# Designing a minibinder against a secreted Bacteroidota protein

The target is a secreted protein from Bacteroidota, possibly one domain of it: MKKILLVCSLLCSILIFGQEKSGAKQFWENLQKQCGKSFEGEVKEGAANDTFRDKKLIMHIRNCDENTIRIPFFVGEDKSRTWVLSYKNDRIQLKHDHRHEDGSEDKVTQYGGTTSNSGSSTLQFFPADQQTCDLIPNAAANVWWITLDETSFTYNLRRIGSDRLFTVKFDITKTVPTPSAPWGWKD

The starting binder: DDDEEDEVETFIYILERIIRYTSDPKAKAELARLVQKAKKLLNKFKALKKAPKKNRRQIRRVRREMRRLKRIARRAIDRYIDIIIF

Here is the predicted structure of the unmutated complex.
Amino acid sequence: MKKILLVCSLLCSILIFGQEKSGAKQFWENLQKQCGKSFEGEVKEGAANDTFRDKKLIMHIRNCDENTIRIPFFVGEDKSRTWVLSYKNDRIQLKHDHRHEDGSEDKVTQYGGTTSNSGSSTLQFFPADQQTCDLIPNAAANVWWITLDETSFTYNLRRIGSDRLFTVKFDITKTVPTPSAPWGWKD
Amino acid sequence: DDDEEDEVETFIYILERIIRYTSDPKAKAELARLVQKAKKLLNKFKALKKAPKKNRRQIRRVRREMRRLKRIARRAIDRYIDIIIF
Repeated sequence: MKKILLVCSLLCSILIFGQEKSGAKQFWENLQKQCGKSFEGEVKEGAANDTFRDKKLIMHIRNCDENTIRIPFFVGEDKSRTWVLSYKNDRIQLKHDHRHEDGSEDKVTQYGGTTSNSGSSTLQFFPADQQTCDLIPNAAANVWWITLDETSFTYNLRRIGSDRLFTVKFDITKTVPTPSAPWGWKD
Repeated sequence: DDDEEDEVETFIYILERIIRYTSDPKAKAELARLVQKAKKLLNKFKALKKAPKKNRRQIRRVRREMRRLKRIARRAIDRYIDIIIF
């Protein structure tokens, strides 16, 4: 009887506390549930350029811990790109890790931004941060955003003041074979 | 004061990134020529700054060339920026 009451009390505390999650926390946990999976994408909005046209687009939610999710984004045989998402203080940061084929870091790397609010369970916005403005002046007005629902993950970008929208949509209801590791990956 | 030097160096890194990722051979060749011009101009500027009083007129001319080159680079980068911000 005493052991059952203690266990019930601890479980109730955990359940009550867990039910009051922010949009950012819900988004984070929903993304973590997809860890290990690879999905094929397609360009939904924007003009396809030569880089993405006729290329197989794959995302792999390859590494997940409590506060970091690392998502290689493969463009055909180009394995240079990893989206690095970090969770801290009810905010999510998106950074872009870029590697050369030999695994060394690109000089144009680690750009992105941090959300300015908790967002929602399905949508997070990342305006370009100061480090990004210094690194890539043309991206100063850029906003990235990610949507996640039960059927899709979208990666989006647009420079404010431009009508150029780019969207890649991934169907998360169907997994695909995982490509080999991105360049410079350390397990 | 030497913000133009830093900005030209930044544009070189970005242009080189675009060259690596674009599959358009005309764009590659055009941007490669722009990078080569930028590197030569930057090296000339750094050399002239070693004797700034002696080279005052040449420094002013090179700064004007660097400003023109930055405008060209900014427009070129704007056309291809989606390649480099993924």

Everything said here about structure and binding comes from computational prediction, not measurement.

## Helix 1 and helix 3

Round 1 makes the binder substitutions R20P and I77S, and predicted engagement of the target wanes relative to the template, the best design so far. R20 in helix 1 forms a salt bridge with target D106, which proline cannot replace. In helix 3, I77 rests against target N138, while serine hardly reaches it. Proline may also distort its helix, as binder R17 loses its hold on target H98.

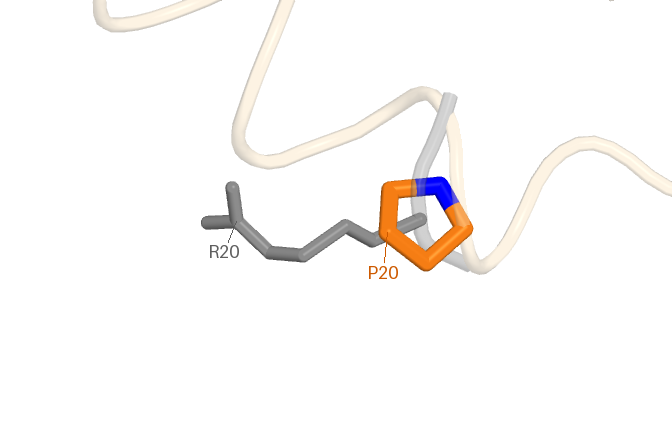
R20P, with the old side chain (gray) laid onto the pose of the new (orange); no target residue, blue in these close-ups, is near enough to be drawn. The close-ups each come from a single predicted structure, whose polar contacts are dashed; a bond that most other predictions lack is treated as absent in the text.

Round 2 combines R74M, D78S, D82A and I85S, and the interface is likely far worse than the template's. The variant cannot be placed on the target with confidence. In the template, binder D78 and D82 pair with target R159 and R164, and I85 lies against target I136 and L157. Removing both acids and a hydrophobic contact plausibly costs too much.

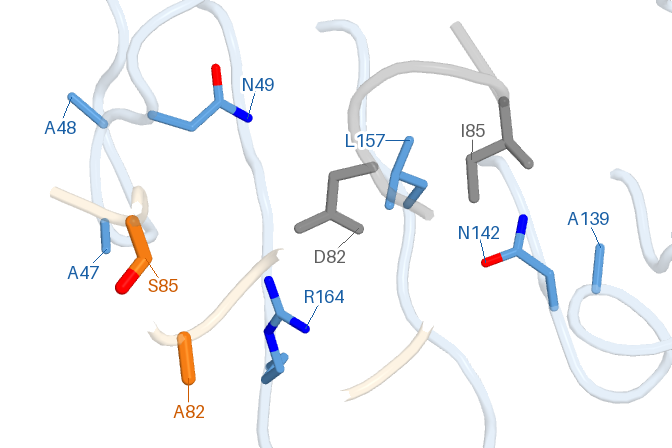
I85S and D82A laid onto the template's pose, with target residues including N142, L157 and R164.

Round 3 tests I14M, R17M, R20Y and I81N: predicted binding drops sharply, again with no reliable pose. Both arginines that paired with target D106 are gone, as is the isoleucine covering target I136, N138 and R159. No single loss can be blamed.

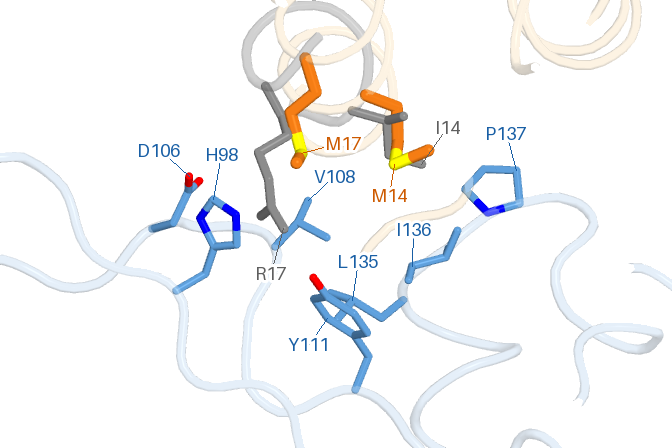
R17M and I14M near target H98, D106, V108 and I136.

## The C-terminus and its neighbors

Round 4 introduces R17Y, D78E, I81E and F86K, and modelled engagement weakens. Y17 keeps contact with target H98 and V108 but has no charge for D106. The salt bridge to target R159 passes from binder position 78 to E81, which no longer packs against target I136 or N138. K86 reaches target D50 but gives up phenylalanine's contacts with Y155 and L157.

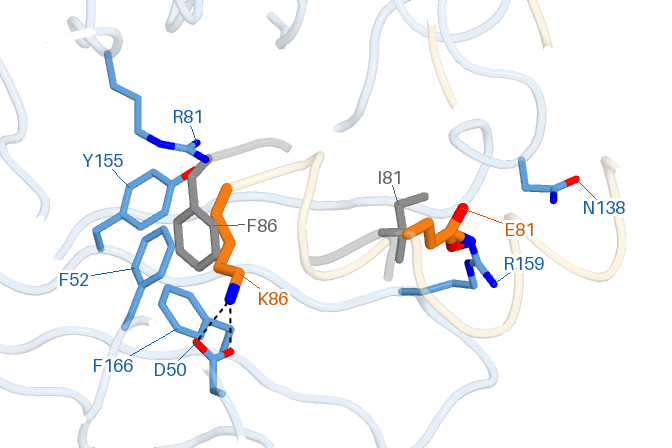
F86K and I81E with target D50, F52, R159 and F166.

Round 5, with I85M and F86W, gives an interface likely equal to the template's. M85 leaves target L157 but meets Y111, A139 and W144. W86 stays among the target aromatics F52, Y155 and F166 and adds F73. This hydrophobic region seems to accept several shapes.

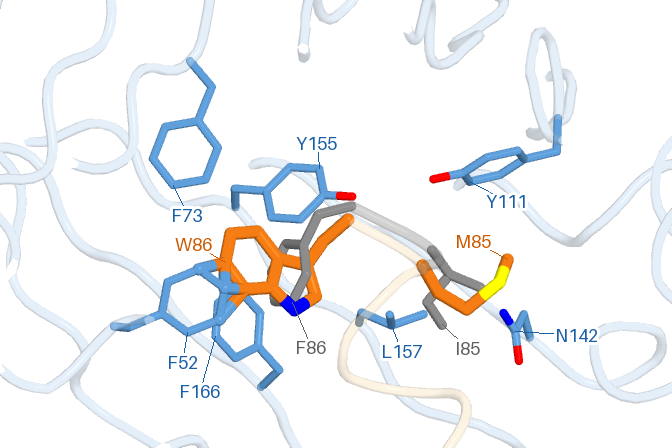
F86W and I85M with target F52, F73, Y111, Y155 and F166.

Round 6 tries R20F and I81V: predicted binding stays put. F20 loses the bridge to target D106, and the shorter V81 only grazes target I136 and R159. New hydrogen bonds from binder Y13 to target D106 and K107 may compensate.

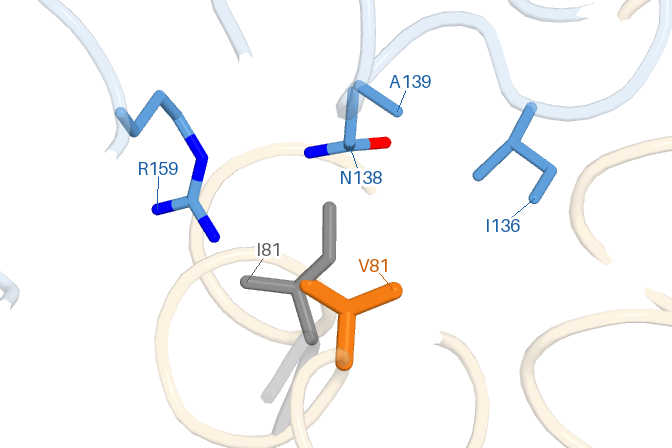
I81V beside target I136, N138, A139 and R159.

Round 7 pairs Y13D with I85L, and predicted engagement intensifies greatly, making this variant the template. L85 trades isoleucine's packing on target I136 and L157 for Y111, A139, N142 and W144. Leucine branches farther from the backbone and favors helices, which may improve the fit. D13 keeps contact with target K107 and adds V108, though it sits near the like charge of D106. Neither substitution is tested alone.

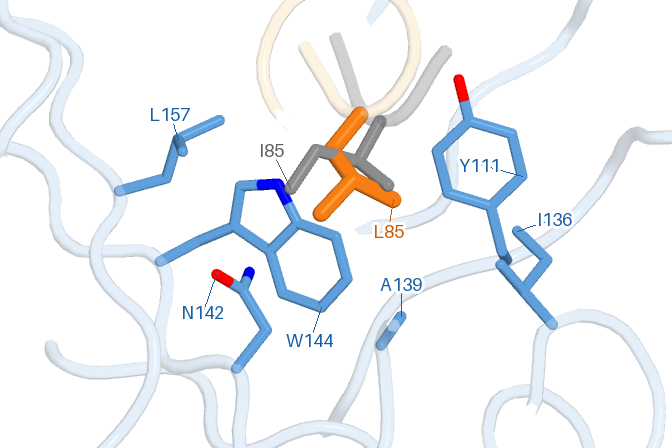
I85L among target Y111, A139, N142 and W144.

Round 8 makes F11M, I14V, R20Y and I84L, and the interface is likely worse than the template's. Binder positions 11 and 20 have little contact before or after, and V14 retains target V108. The clearest change is at binder position 84, where leucine loses the backbone hydrogen bond to target Y111. Neighboring L85 also slips off target N142, suggesting a shifted helix end.

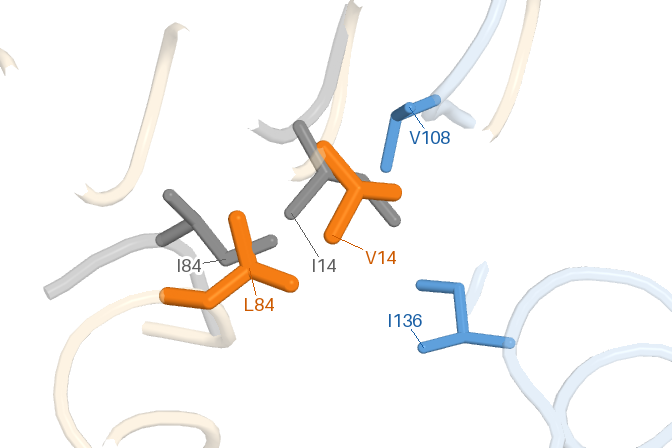
I84L and I14V beside target V108 and I136.

Round 9 tests I77L and I83L: computed binding falls steeply. L77 only brushes target N138, where isoleucine packed, while L83 exchanges glancing contacts with target F52 and R81 for packing on A48. These modest changes do not explain so large a drop.

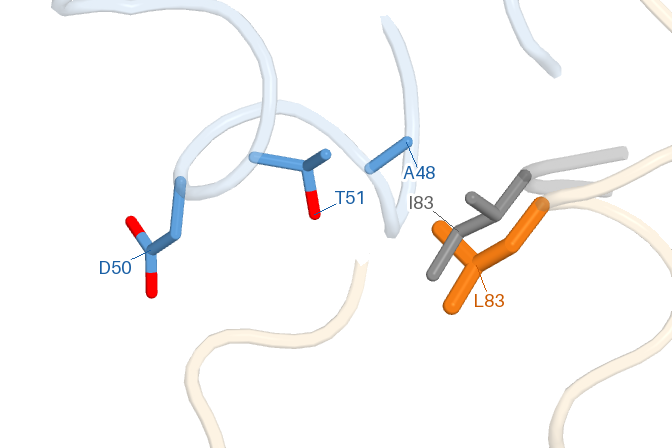
I83L near target A48, D50 and T51.

## Charged contacts on helix 1 and the tail

Round 10 combines R17Y, I83K, L85F and F86S, and predicted engagement wanes markedly. Y17 again forfeits the bridge to target D106. F85 loses leucine's packing on target A139, N142 and W144, and the small S86 loses F52 and F73. A new salt bridge from K83 to target D50 apparently cannot cover these losses.

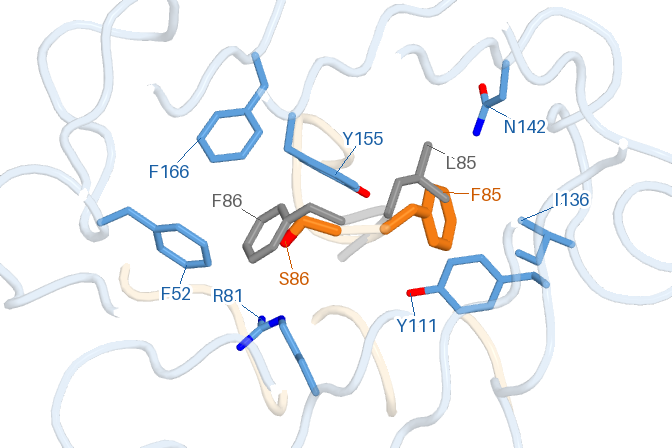
F86S and L85F with target F52, Y111, I136, Y155 and F166.

Round 11 brings D13N, Y21K, R74Y and F86K; the interface is likely better, and the variant becomes the template. N13 removes the like charge near target D106, and binder R20 regains its bridge there. K21 replaces tyrosine's hydrogen bond to target D78 with a salt bridge, despite the nearby positive charge of target R81. Y74 keeps target P137 but loses a backbone bond to N138. K86 gives up target F73 and Y155, yet pairs with D50 while its carbon chain lies along F52 and F166. F86K also appeared in round 4, so its value cannot be read apart from its companions.

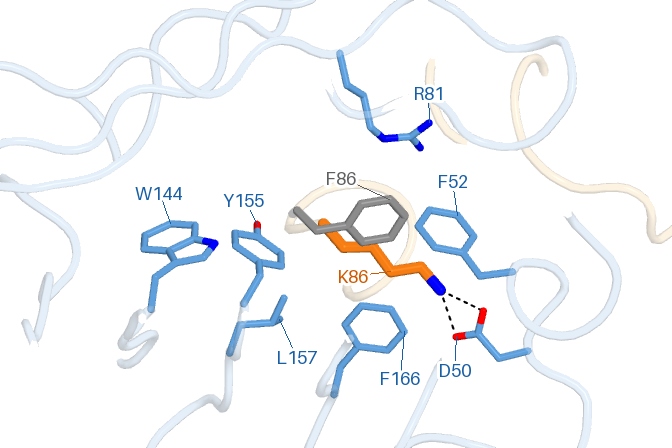
F86K with target D50, F52, R81 and F166.

Round 12 tries N13I and R17H: predicted binding goes down. I13 touches target K107 just as asparagine did. H17 still packs against target H98 and V108, but offers D106 only a hydrogen bond and loses those to H98 and the V108 backbone. Arginine's reach and charge probably matter here.

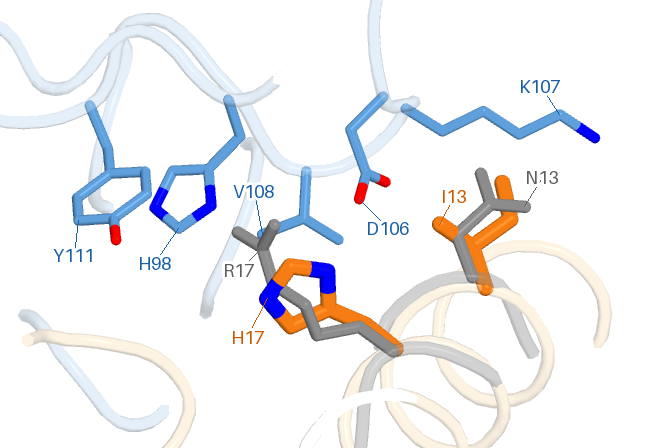
R17H and N13I with target H98, D106, K107 and V108.

Round 13 makes R20L, I81V, I84W and K86R, and modelled engagement weakens greatly. L20 loses target H100 and D106, and V81 moves from target N138 and R159 to I136. W84 and R86 keep their predecessors' contacts and add target V108 and Y155, respectively. Similar substitutions at 20 and 81 were tolerated in round 6, so the changed template or the bulk of tryptophan may contribute.

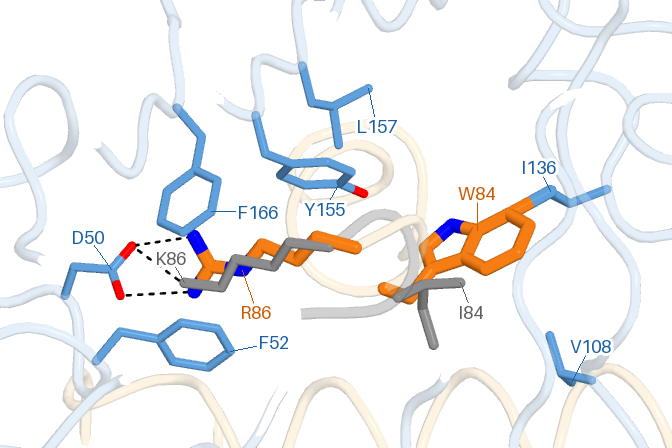
K86R and I84W with target D50, F52, V108, I136 and Y155.

## Helix 3 along target N138 and R159

Round 14 pairs F11H with D78E; the interface is likely better, and both substitutions enter the template. H11 just reaches target P137, where phenylalanine had no stable contact. Binder E78 preserves aspartate's hydrogen bond to target N138 and salt bridge to R159. The gains lie elsewhere: binder T10 meets target P137, and Y74 settles against N138, suggesting a small repositioning of the helices.

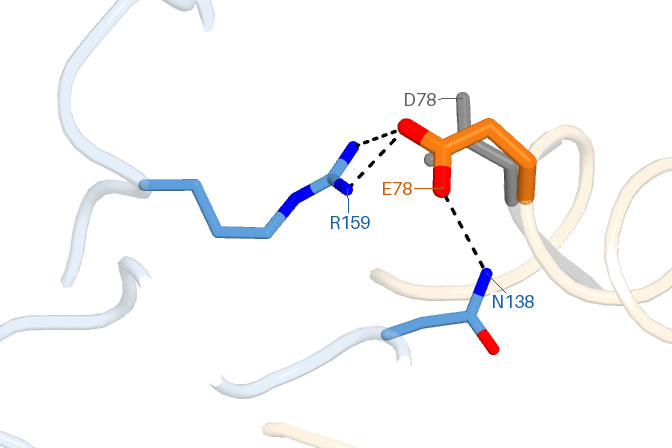
D78E with target N138 and R159.

Round 15 tests I77L, E78F, I81A and L85M: predicted binding goes far down. Binder positions 77, 78 and 81 all release target N138, and F78 cannot form a salt bridge with R159. M85 keeps target N142 and L157 but loses A139 and R159. Stripping contacts from N138 and R159 together is the likely cause.

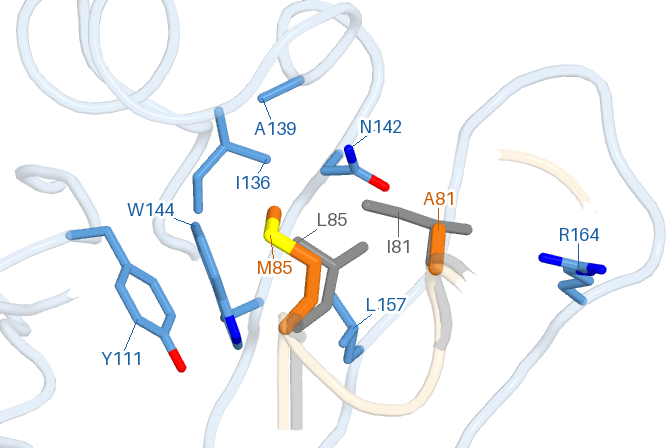
L85M and I81A with target I136, N142, W144, L157 and R164.

Round 16 introduces I81D and I83Q, and predicted engagement declines. Q83 adds hydrogen bonds to target T51 and R81, where isoleucine had no lasting contact. D81 abandons packing on target N138 and R159 for a backbone bond to R164, and binder D82 loses its bridge to that arginine. Even beside arginines, position 81 seems to prefer a nonpolar side chain.

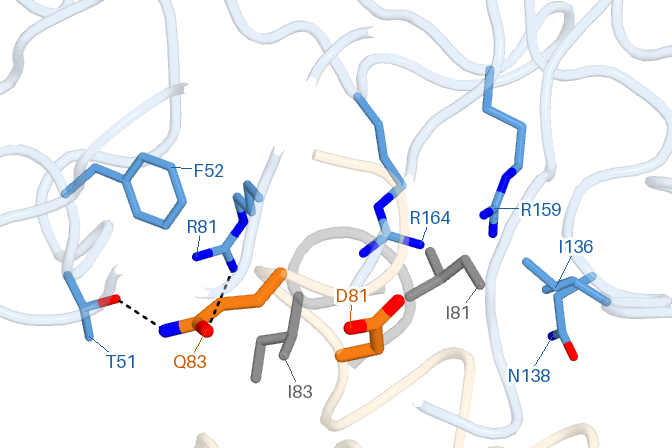
I81D and I83Q with target T51, R81, N138, R159 and R164.

## What the target asks of a binder

The best design comes from round 14 and carries F11H, Y13N, Y21K, R74Y, D78E, I85L and F86K. Its interface is confidently modelled and predicted to be far better than the starting one.

Its sequence: DDDEEDEVETHINILERIIRKTSDPKAKAELARLVQKAKKLLNKFKALKKAPKKNRRQIRRVRREMRRLKRIAYRAIERYIDIILK

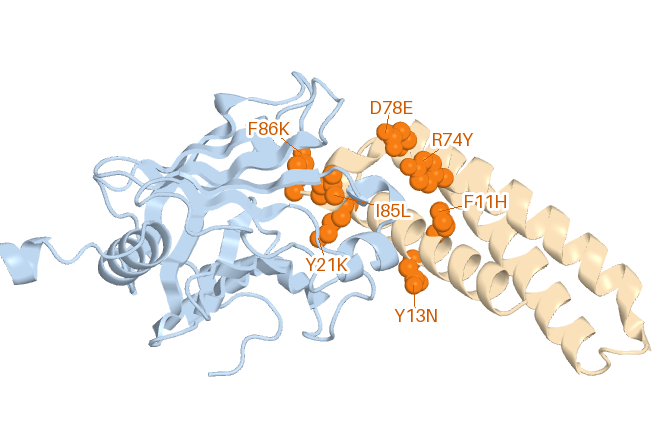
The final complex, with the target pale blue, the binder pale orange and side chains that differ from the start as orange spheres.

On helix 1, the predictions favor arginine at position 17, spanning target H98, D106 and V108. R20 supports it but is sometimes dispensable, and a neutral residue at 13 and lysine at 21 suit the nearby target acids.

On helix 3, they favor acids at 78 and 82 for target R159 and R164, with isoleucines at 77 and 81 against N138. At the C-terminus, they favor I84, leucine at 85 for target A139, N142 and L157, and a residue at 86 that covers target F52 and F166, either an aromatic or a lysine that also reaches D50.

The predictions argue against replacing R17, I77, I83 or I84, putting proline in helix 1, placing polar residues at 81, removing the acid at 78, or shrinking 85 or 86 to serine. Because every round changes several residues, each of these preferences remains an inference.